Shaping a nanobody against a Prevotella intermedia DRBM domain-containing protein

The target is a DRBM domain-containing protein from Prevotella intermedia, possibly just one domain of it: MGNPIIRLGELTQRYYGKNIETEVVGQTGPDHCPEIKVRITMPNGEYEEATGSNKKVAKQKAAERLLKRFQDILFDRE

The starting nanobody, numbered sequentially rather than by an antibody scheme: EVQLVESGGGLVQPGGSLRLSCAASGRDVDFSAMGWFRQAPGQEREFVALITWRRGRTDYSDSAKGRFTISRDNAKNTVYLQMNSLKPEDTGVYFCAAQSKSSTRYNYWGQGTQVTVSS

The predicted pose of the binder on its target:
């Protein structure tokens, strides 16, 4: 299974001509065990949010969700 | 070799409409997608709309949704962008782009057509 952040960025650049935008949108939980919330927004305005123990984990989860939502357009070429 | 030629730009009042056309000419090029991009002065070029070749799937930027419609005439290798309810924020140079199946990006670009939305 490849890196979903890299895969999403490559496919987004390919079809939308632009990089994805990522931001940290929240942090919850105790200081020693935080939950970091990240949002990834596509050039068409769609986004996904996910949480993780750090920014990288949250970003990977959000990227994976977005890849699934764009499957039909990503596989339209042959 | 593929060439893209845009037309249909102009000056229009807010709330008005324009229809952009992009004629593709050339031989033996299978496109995977065609799209419209725009660039306002001092800003980076931004995605507006795309249409995929085989299934005809369309997608739009958030600012274009509900106001713009991309369509395609396969017989003429022409792509259109119908722009309704135009706003001053839509002002810019609109570029047609196409992606061949062998490419990893939009590799054909037109020279652009100016759209100005002003009172």
């Amino acid at each position: 299974m490849g890196n979903p952040i890299i895969r999403l960025g490559e496919l987004t650049q390919r079809y939308y001509g632009k990089n994805i935008e990522t931001e940290v949108v929240g942090q919850t939980g105790p200081d020693h065990c935080p939950e970091i919330k990240v949002r990834i927004t596509m050039p068409n305005g769609e986004y996904e949010e996910a949480t993780g123990s750090n920014k990288k984990v949250a970003k990977q989860k959000a990227a994976e969700r977005l890849l699934k939502r764009f499957q039909d357009i990503l596989f339209d070429r042959e | 070799e593929v060439q893209l030629v845009e037309s249909g730009g102009g000056l229009v009042q807010p709330g008005g409409s324009l229809r952009l056309s992009c004629a593709a000419s050339g031989r033996d090029v299978d496109f995977s997608a065609m799209g419209w991009f725009r660039q306002a002065p001092g800003q980076e070029r931004e995605f507006v709309a795309l249409i995929t070749w085989r299934r005809g799937r369309t997608d739009y930027s958030d600012s274009a949704k509900g106001r713009f419609t991309i369509s395609r005439d396969n017989a003429k290798n022409t792509v259109y962008l119908q722009m309704n309810s135009l706003k001053p924020e839509d002002t810019g140079v609109y570029f047609c782009a196409a992606q061949s199946k062998s490419s990893t990006r939009y590799n054909y670009w037109g020279q652009g057509t100016q759209v100005t939305v002003s009172s």

All structures and outcomes here come from computation, so they are plausible predictions that no measurement has verified.

Does the binder gain or lose affinity with Q99L, in CDR3? It is predicted to gain. Gln99 hydrogen-bonds to the target's Arg14 and Arg77. Leucine gives up those bonds to rest against target Arg14 and Tyr15, while binder Ser32 picks up a hydrogen bond to Arg14. A modest nonpolar side chain seems to suit this spot better than an amide. This candidate becomes the incumbent, the best design so far and the base for further substitutions.

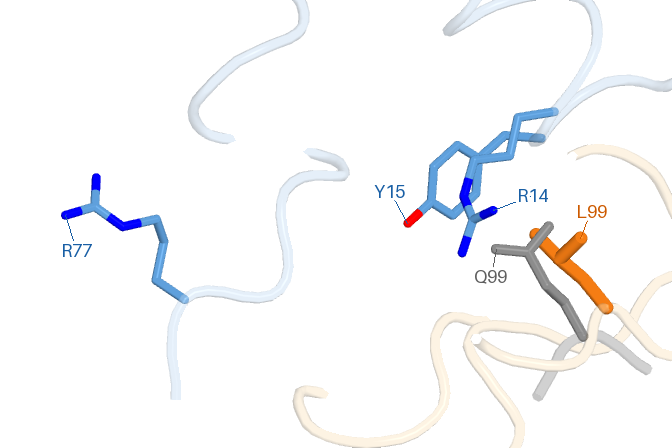
Q99L is shown with the old side chain in gray, the new one in orange, and target Arg14, Tyr15 and Arg77 in blue. Dashes in these pictures mark polar contacts in a single prediction; the text follows the consensus of the predictions, so the two can differ.

Would L99Y strengthen, weaken or preserve binding? It weakens it greatly, by this estimate. Tyrosine lies against target Tyr15 and bonds to its backbone, but drops leucine's contact with Arg14. Binder Ser32 and Ser103 also lose their bonds to Arg14, and binder Phe47 leaves target Pro43. The ring may be too bulky here, so Leu99 stays.

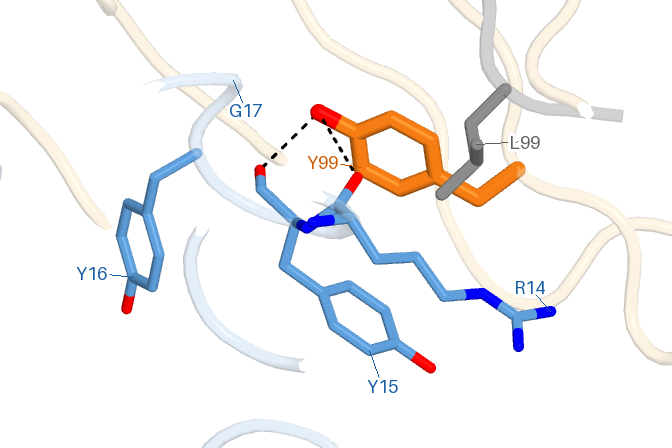
L99Y is shown with target Arg14, Tyr15, Tyr16 and Gly17.

Does the nanobody bind better with A33F, in CDR1? No, the prediction is worse. Phenylalanine keeps alanine's contact with target Tyr15 and reaches Leu74 too. However, binder Leu50 comes away from Tyr15, and Ser32 loses its bond to target Arg14. The ring probably crowds its neighbors, and Ala33 remains.

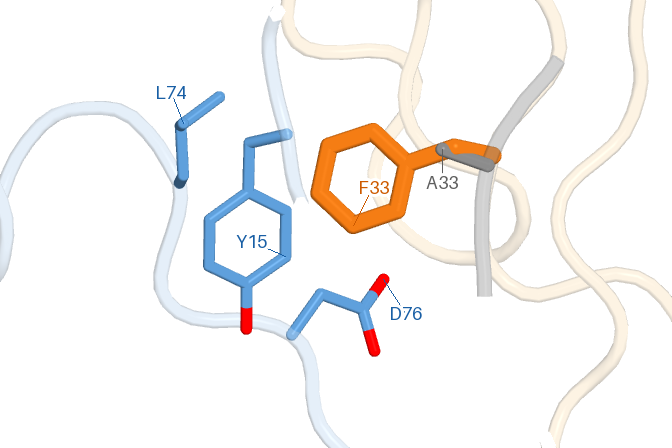
A33F is shown with target Tyr15, Leu74 and Asp76.

Is L99F likely to hurt the interaction? Yes, it likely does. Phenylalanine touches target Arg14 and Tyr15 as leucine does, but the binder shifts. Despite some new polar contacts, its Phe37 and Phe47 slip off target Gly17 and Pro43, and its Asp59 nears the like-charged target Glu46. Both rings tried at 99 fare poorly, which points to bulk. The incumbent stands.

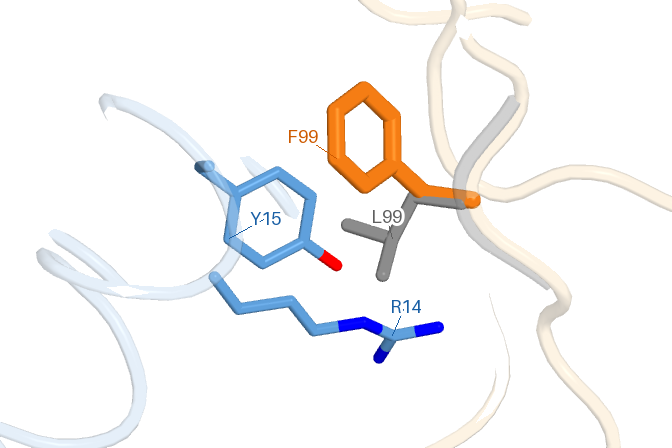
L99F is shown with target Arg14 and Tyr15, the old binder laid onto the new pose.

What does S32Y, in CDR1, do to affinity? The modelled affinity falls. Serine's hydrogen bond to target Arg14 gives way to a ring lying against target Arg77. New links from binder Arg55 to target Asp76 and binder Asp62 to target Asn44 do not compensate. A small side chain may fit better here, and Ser32 is kept.

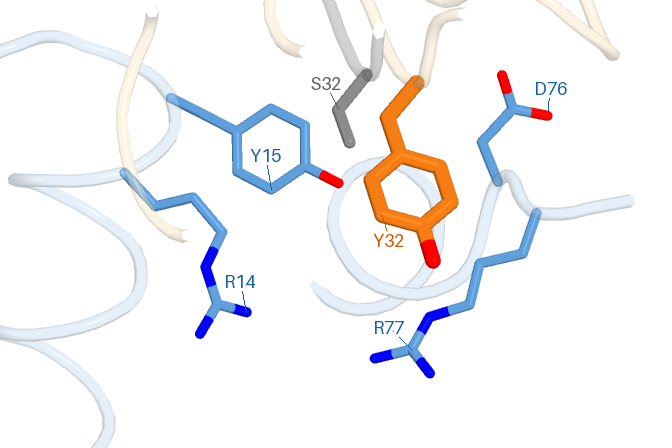
S32Y is shown with target Arg14, Tyr15, Asp76 and Arg77.

How does binding respond to R54K/L99P, in CDR2 and CDR3? It weakens sharply, by this estimate, and no reliable binding arrangement emerges. In the incumbent, Arg54 only grazes target Asp76 and Glu78, while Leu99 leans on target Arg14 and Tyr15. Proline restricts the backbone and could distort CDR3, but this candidate cannot separate the two substitutions. Both are dropped.

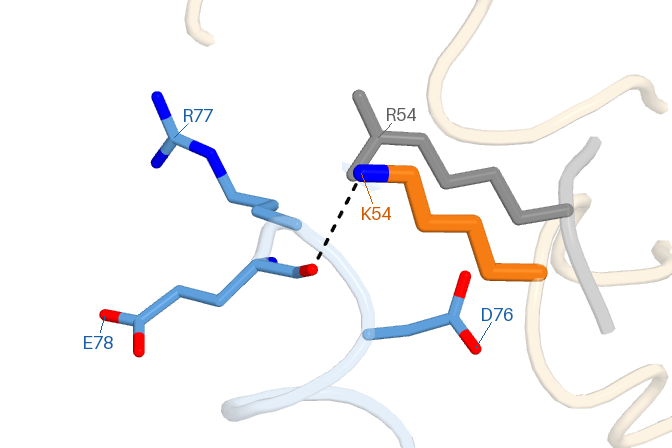
R54K is shown with target Asp76, Arg77 and Glu78.

Is binding better with R55N/S103D, also in CDR2 and CDR3? No, it is predicted to be about the same. Asparagine forfeits Arg55's salt bridge to target Glu78, while binder Arg54 gains a bond to the backbone of target Arg77. Asp103 reaches target Arg14 through its own backbone, as serine does, so that bond needs no particular side chain. Losses and gains may cancel, and the incumbent is unchanged.

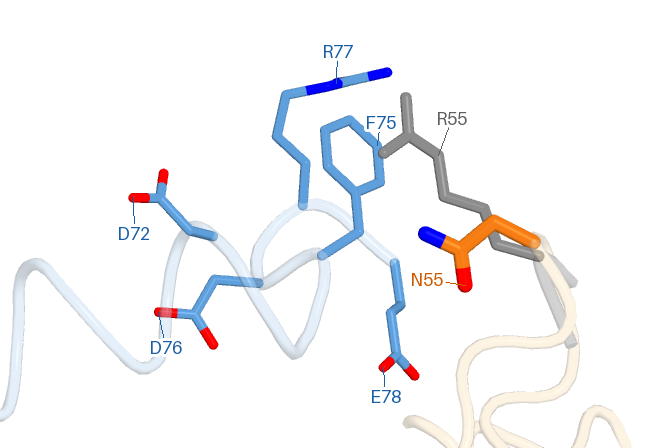
R55N is shown with target Asp72, Phe75, Asp76, Arg77 and Glu78.

Should we expect L99G/S100E, both in CDR3, to harm the interaction? No, it should actually help. Leu99's packing on target Arg14 and Tyr15 disappears, as do Ser100's light touch and Ser32's bond to Arg14. Neither new residue holds a steady contact. The gains lie elsewhere: binder Thr52 meets target Tyr15, binder Tyr106 meets target Tyr16, and the backbone of binder Arg45 bonds to target Lys18. Glycine may let the binder settle, or glutamate may suit the nearby arginines, but neither can be credited alone. This is the new incumbent.

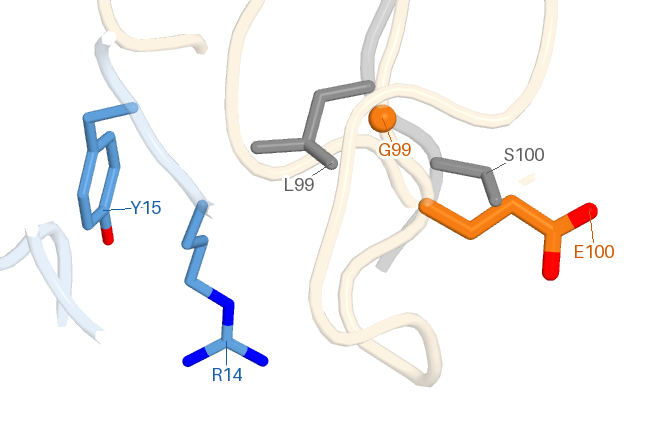
L99G/S100E is shown with target Arg14 and Tyr15.

Is affinity gained or lost with R57K/D59V, in CDR2? Much is predicted to be lost, and the binder finds no dependable placement. Arg57 merely brushes target Ile73, but Asp59 nestles against target Tyr16 and Asn44 and hydrogen-bonds to both. Valine's side chain cannot form such bonds, making it the likelier cause. Neither substitution is kept.

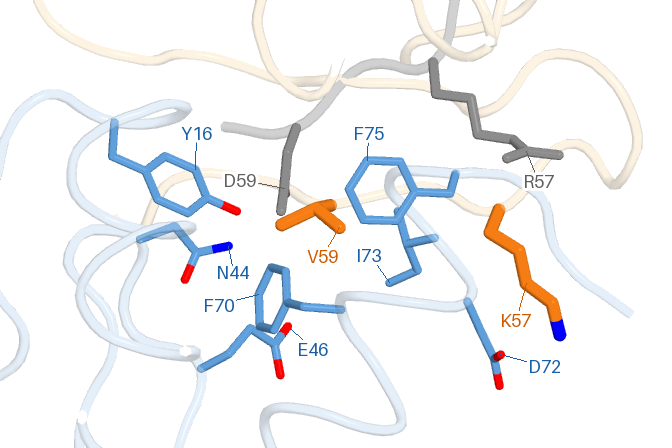
R57K/D59V is shown with target Tyr16, Asn44, Glu46, Asp72 and Ile73.

Would R55L/Y106W, in CDR2 and CDR3, strengthen or weaken binding? It weakens it severely, by this estimate, leaving the complex uncertain. In the incumbent, Arg55 lies along the acidic target Asp76 and Glu78, and Tyr106 covers target Tyr15 through Gly17 while bonding to the Tyr15 backbone. Leucine lacks the charge, and tryptophan is larger and lacks the hydroxyl. Either could be responsible, and both are discarded.

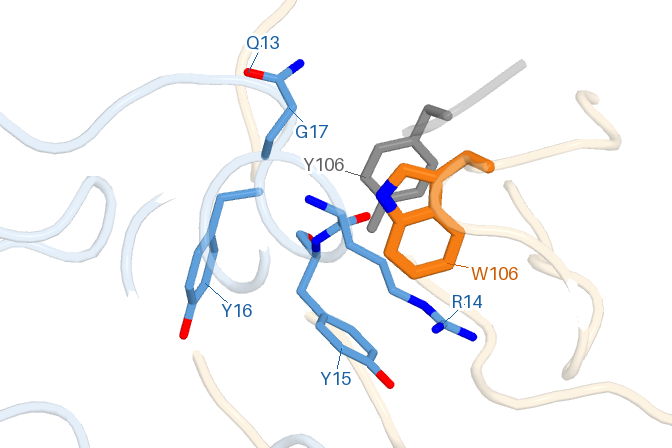
Y106W is shown with target Gln13, Arg14, Tyr15, Tyr16 and Gly17.

Does the nanobody do better with D59L alone? No, it is predicted to bind far worse, with no trustworthy placement. Leucine is close to aspartate in shape but cannot hydrogen-bond to target Tyr16 and Asn44. Those bonds therefore look central, and their loss could also explain the result with R57K/D59V. Asp59 stays.

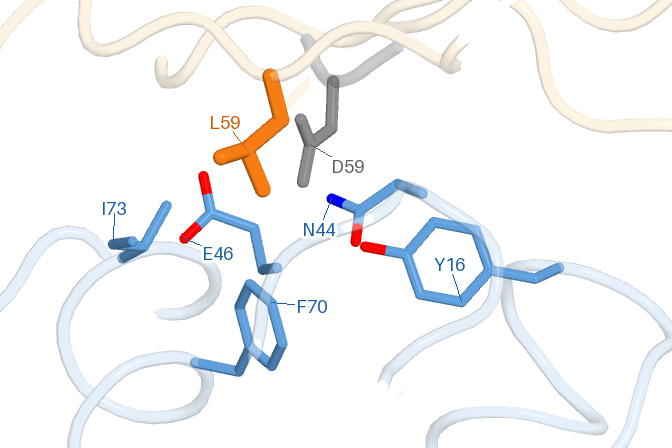
D59L is shown with target Tyr16, Asn44, Glu46, Phe70 and Ile73.

Is R54K by itself likely to hurt? No, the interaction probably stays the same. Arg54 now bonds to the backbone of target Glu78, whereas lysine keeps the charge but makes no lasting contact. That bond seems dispensable, which points to proline in R54K/L99P, although the incumbent has since changed. Arg54 is retained.

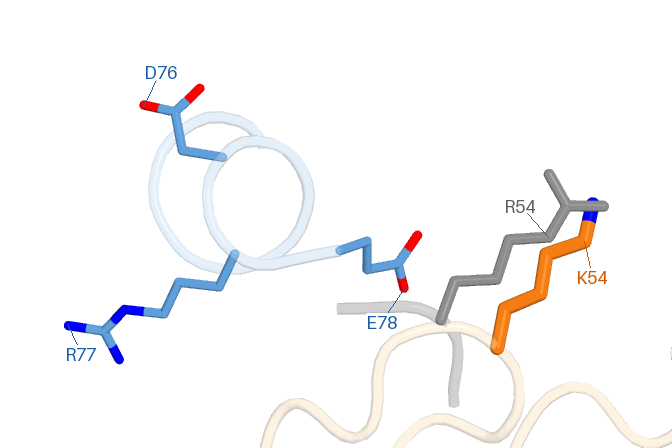
R54K is shown with target Asp76, Arg77 and Glu78.

Does R105F, in CDR3, raise or lower affinity? It lowers the computed affinity. Arginine and phenylalanine both only skim target Gln13 and Arg14, so the contacts do not explain the drop. The incumbent keeps Arg105.

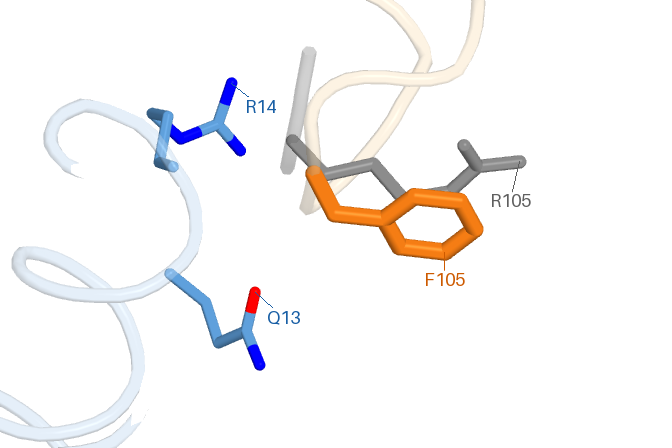
R105F is shown with target Gln13 and Arg14.

What is the best estimate for S32T? Binding is predicted to be preserved. Serine now hardly reaches target Arg14 and Tyr15, while threonine, with its extra methyl, rests against both. The position seems to tolerate a little more bulk without rewarding it, so serine remains.

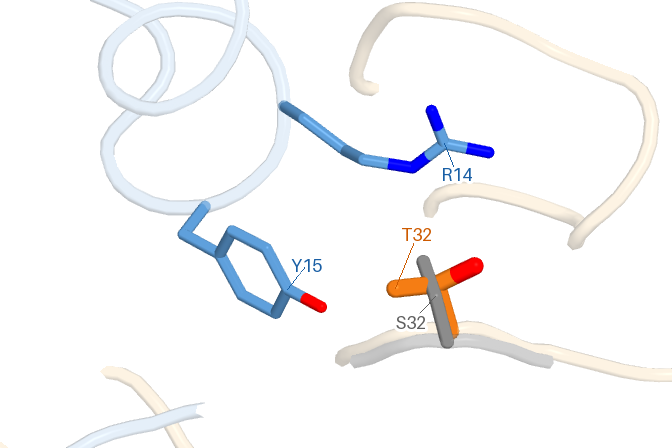
S32T is shown with target Arg14 and Tyr15.

Does the binder hold the target better with K101E, in CDR3? Yes, better, according to the prediction. Lys101 bonds to target Arg14 only through its backbone, and places a positive charge near the target's arginines. Glutamate instead lies against target Arg77 and forms a salt bridge with it, as does binder Asp30. Binder Ser32 and Thr52 gain contact with target Tyr15 and Ile73 respectively, though binder Leu50 leaves Tyr15. Complementary charge is the likely reason, and this candidate becomes the incumbent.

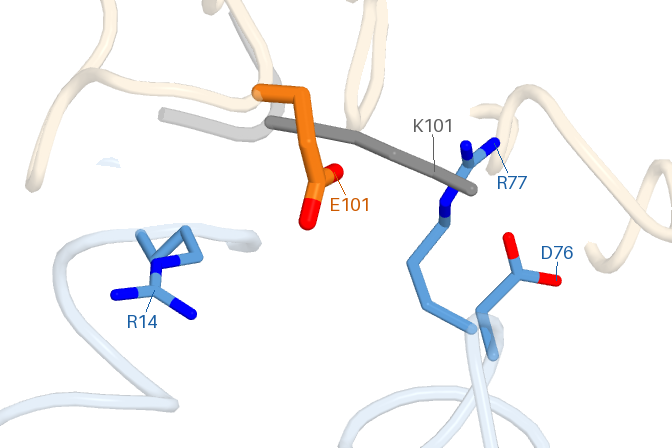
K101E is shown with target Arg14, Asp76 and Arg77.

Is E101A likely to damage the interaction? Yes, it likely damages it badly. Alanine scarcely reaches target Arg77, and the salt bridge is gone. Binder Leu50 returns to target Tyr15, but Ser32 and Thr52 lose their recent gains, and binder Arg55 loses a bond to the target Asp76 backbone. Glutamate's benefit thus appears to go beyond removing lysine's charge. Glu101 stays.

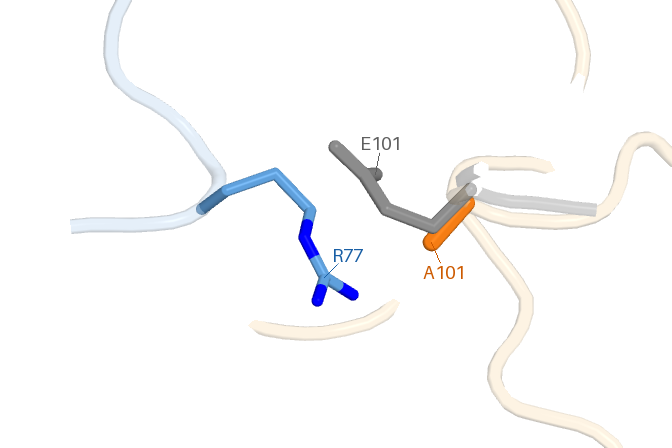
E101A is shown with target Arg77.

The best design overall carries Q99G/S100E/K101E relative to the start, and is predicted to bind far better, with a confidently modelled interface: EVQLVESGGGLVQPGGSLRLSCAASGRDVDFSAMGWFRQAPGQEREFVALITWRRGRTDYSDSAKGRFTISRDNAKNTVYLQMNSLKPEDTGVYFCAAGEESSTRYNYWGQGTQVTVSS

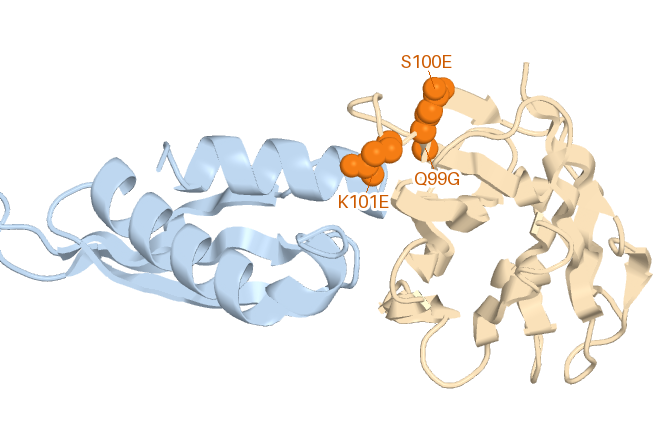
The final complex shows the target in pale blue and the binder in pale orange, with side chains that differ from the start as orange spheres.

The predictions favor a binder that surrounds the target's Tyr15 and Tyr16. Binder Phe37, Phe47, Leu50 and Tyr106 supply nonpolar and aromatic cover there, small residues suit binder positions 32 and 33, and Asp59 hydrogen-bonds to target Tyr16 and Asn44. At the target's tail, they favor an acid at binder position 101 to pair with Arg77, joined by Asp30, while binder Thr52, Arg54 and Arg55 hold Asp76. Glycine at 99 does well when paired with glutamate at 100. The predictions argue against aromatic rings at binder positions 32, 33, 99 and 105, nonpolar replacements for Asp59, lysine or alanine at 101, the R55L/Y106W pair, and probably proline at 99.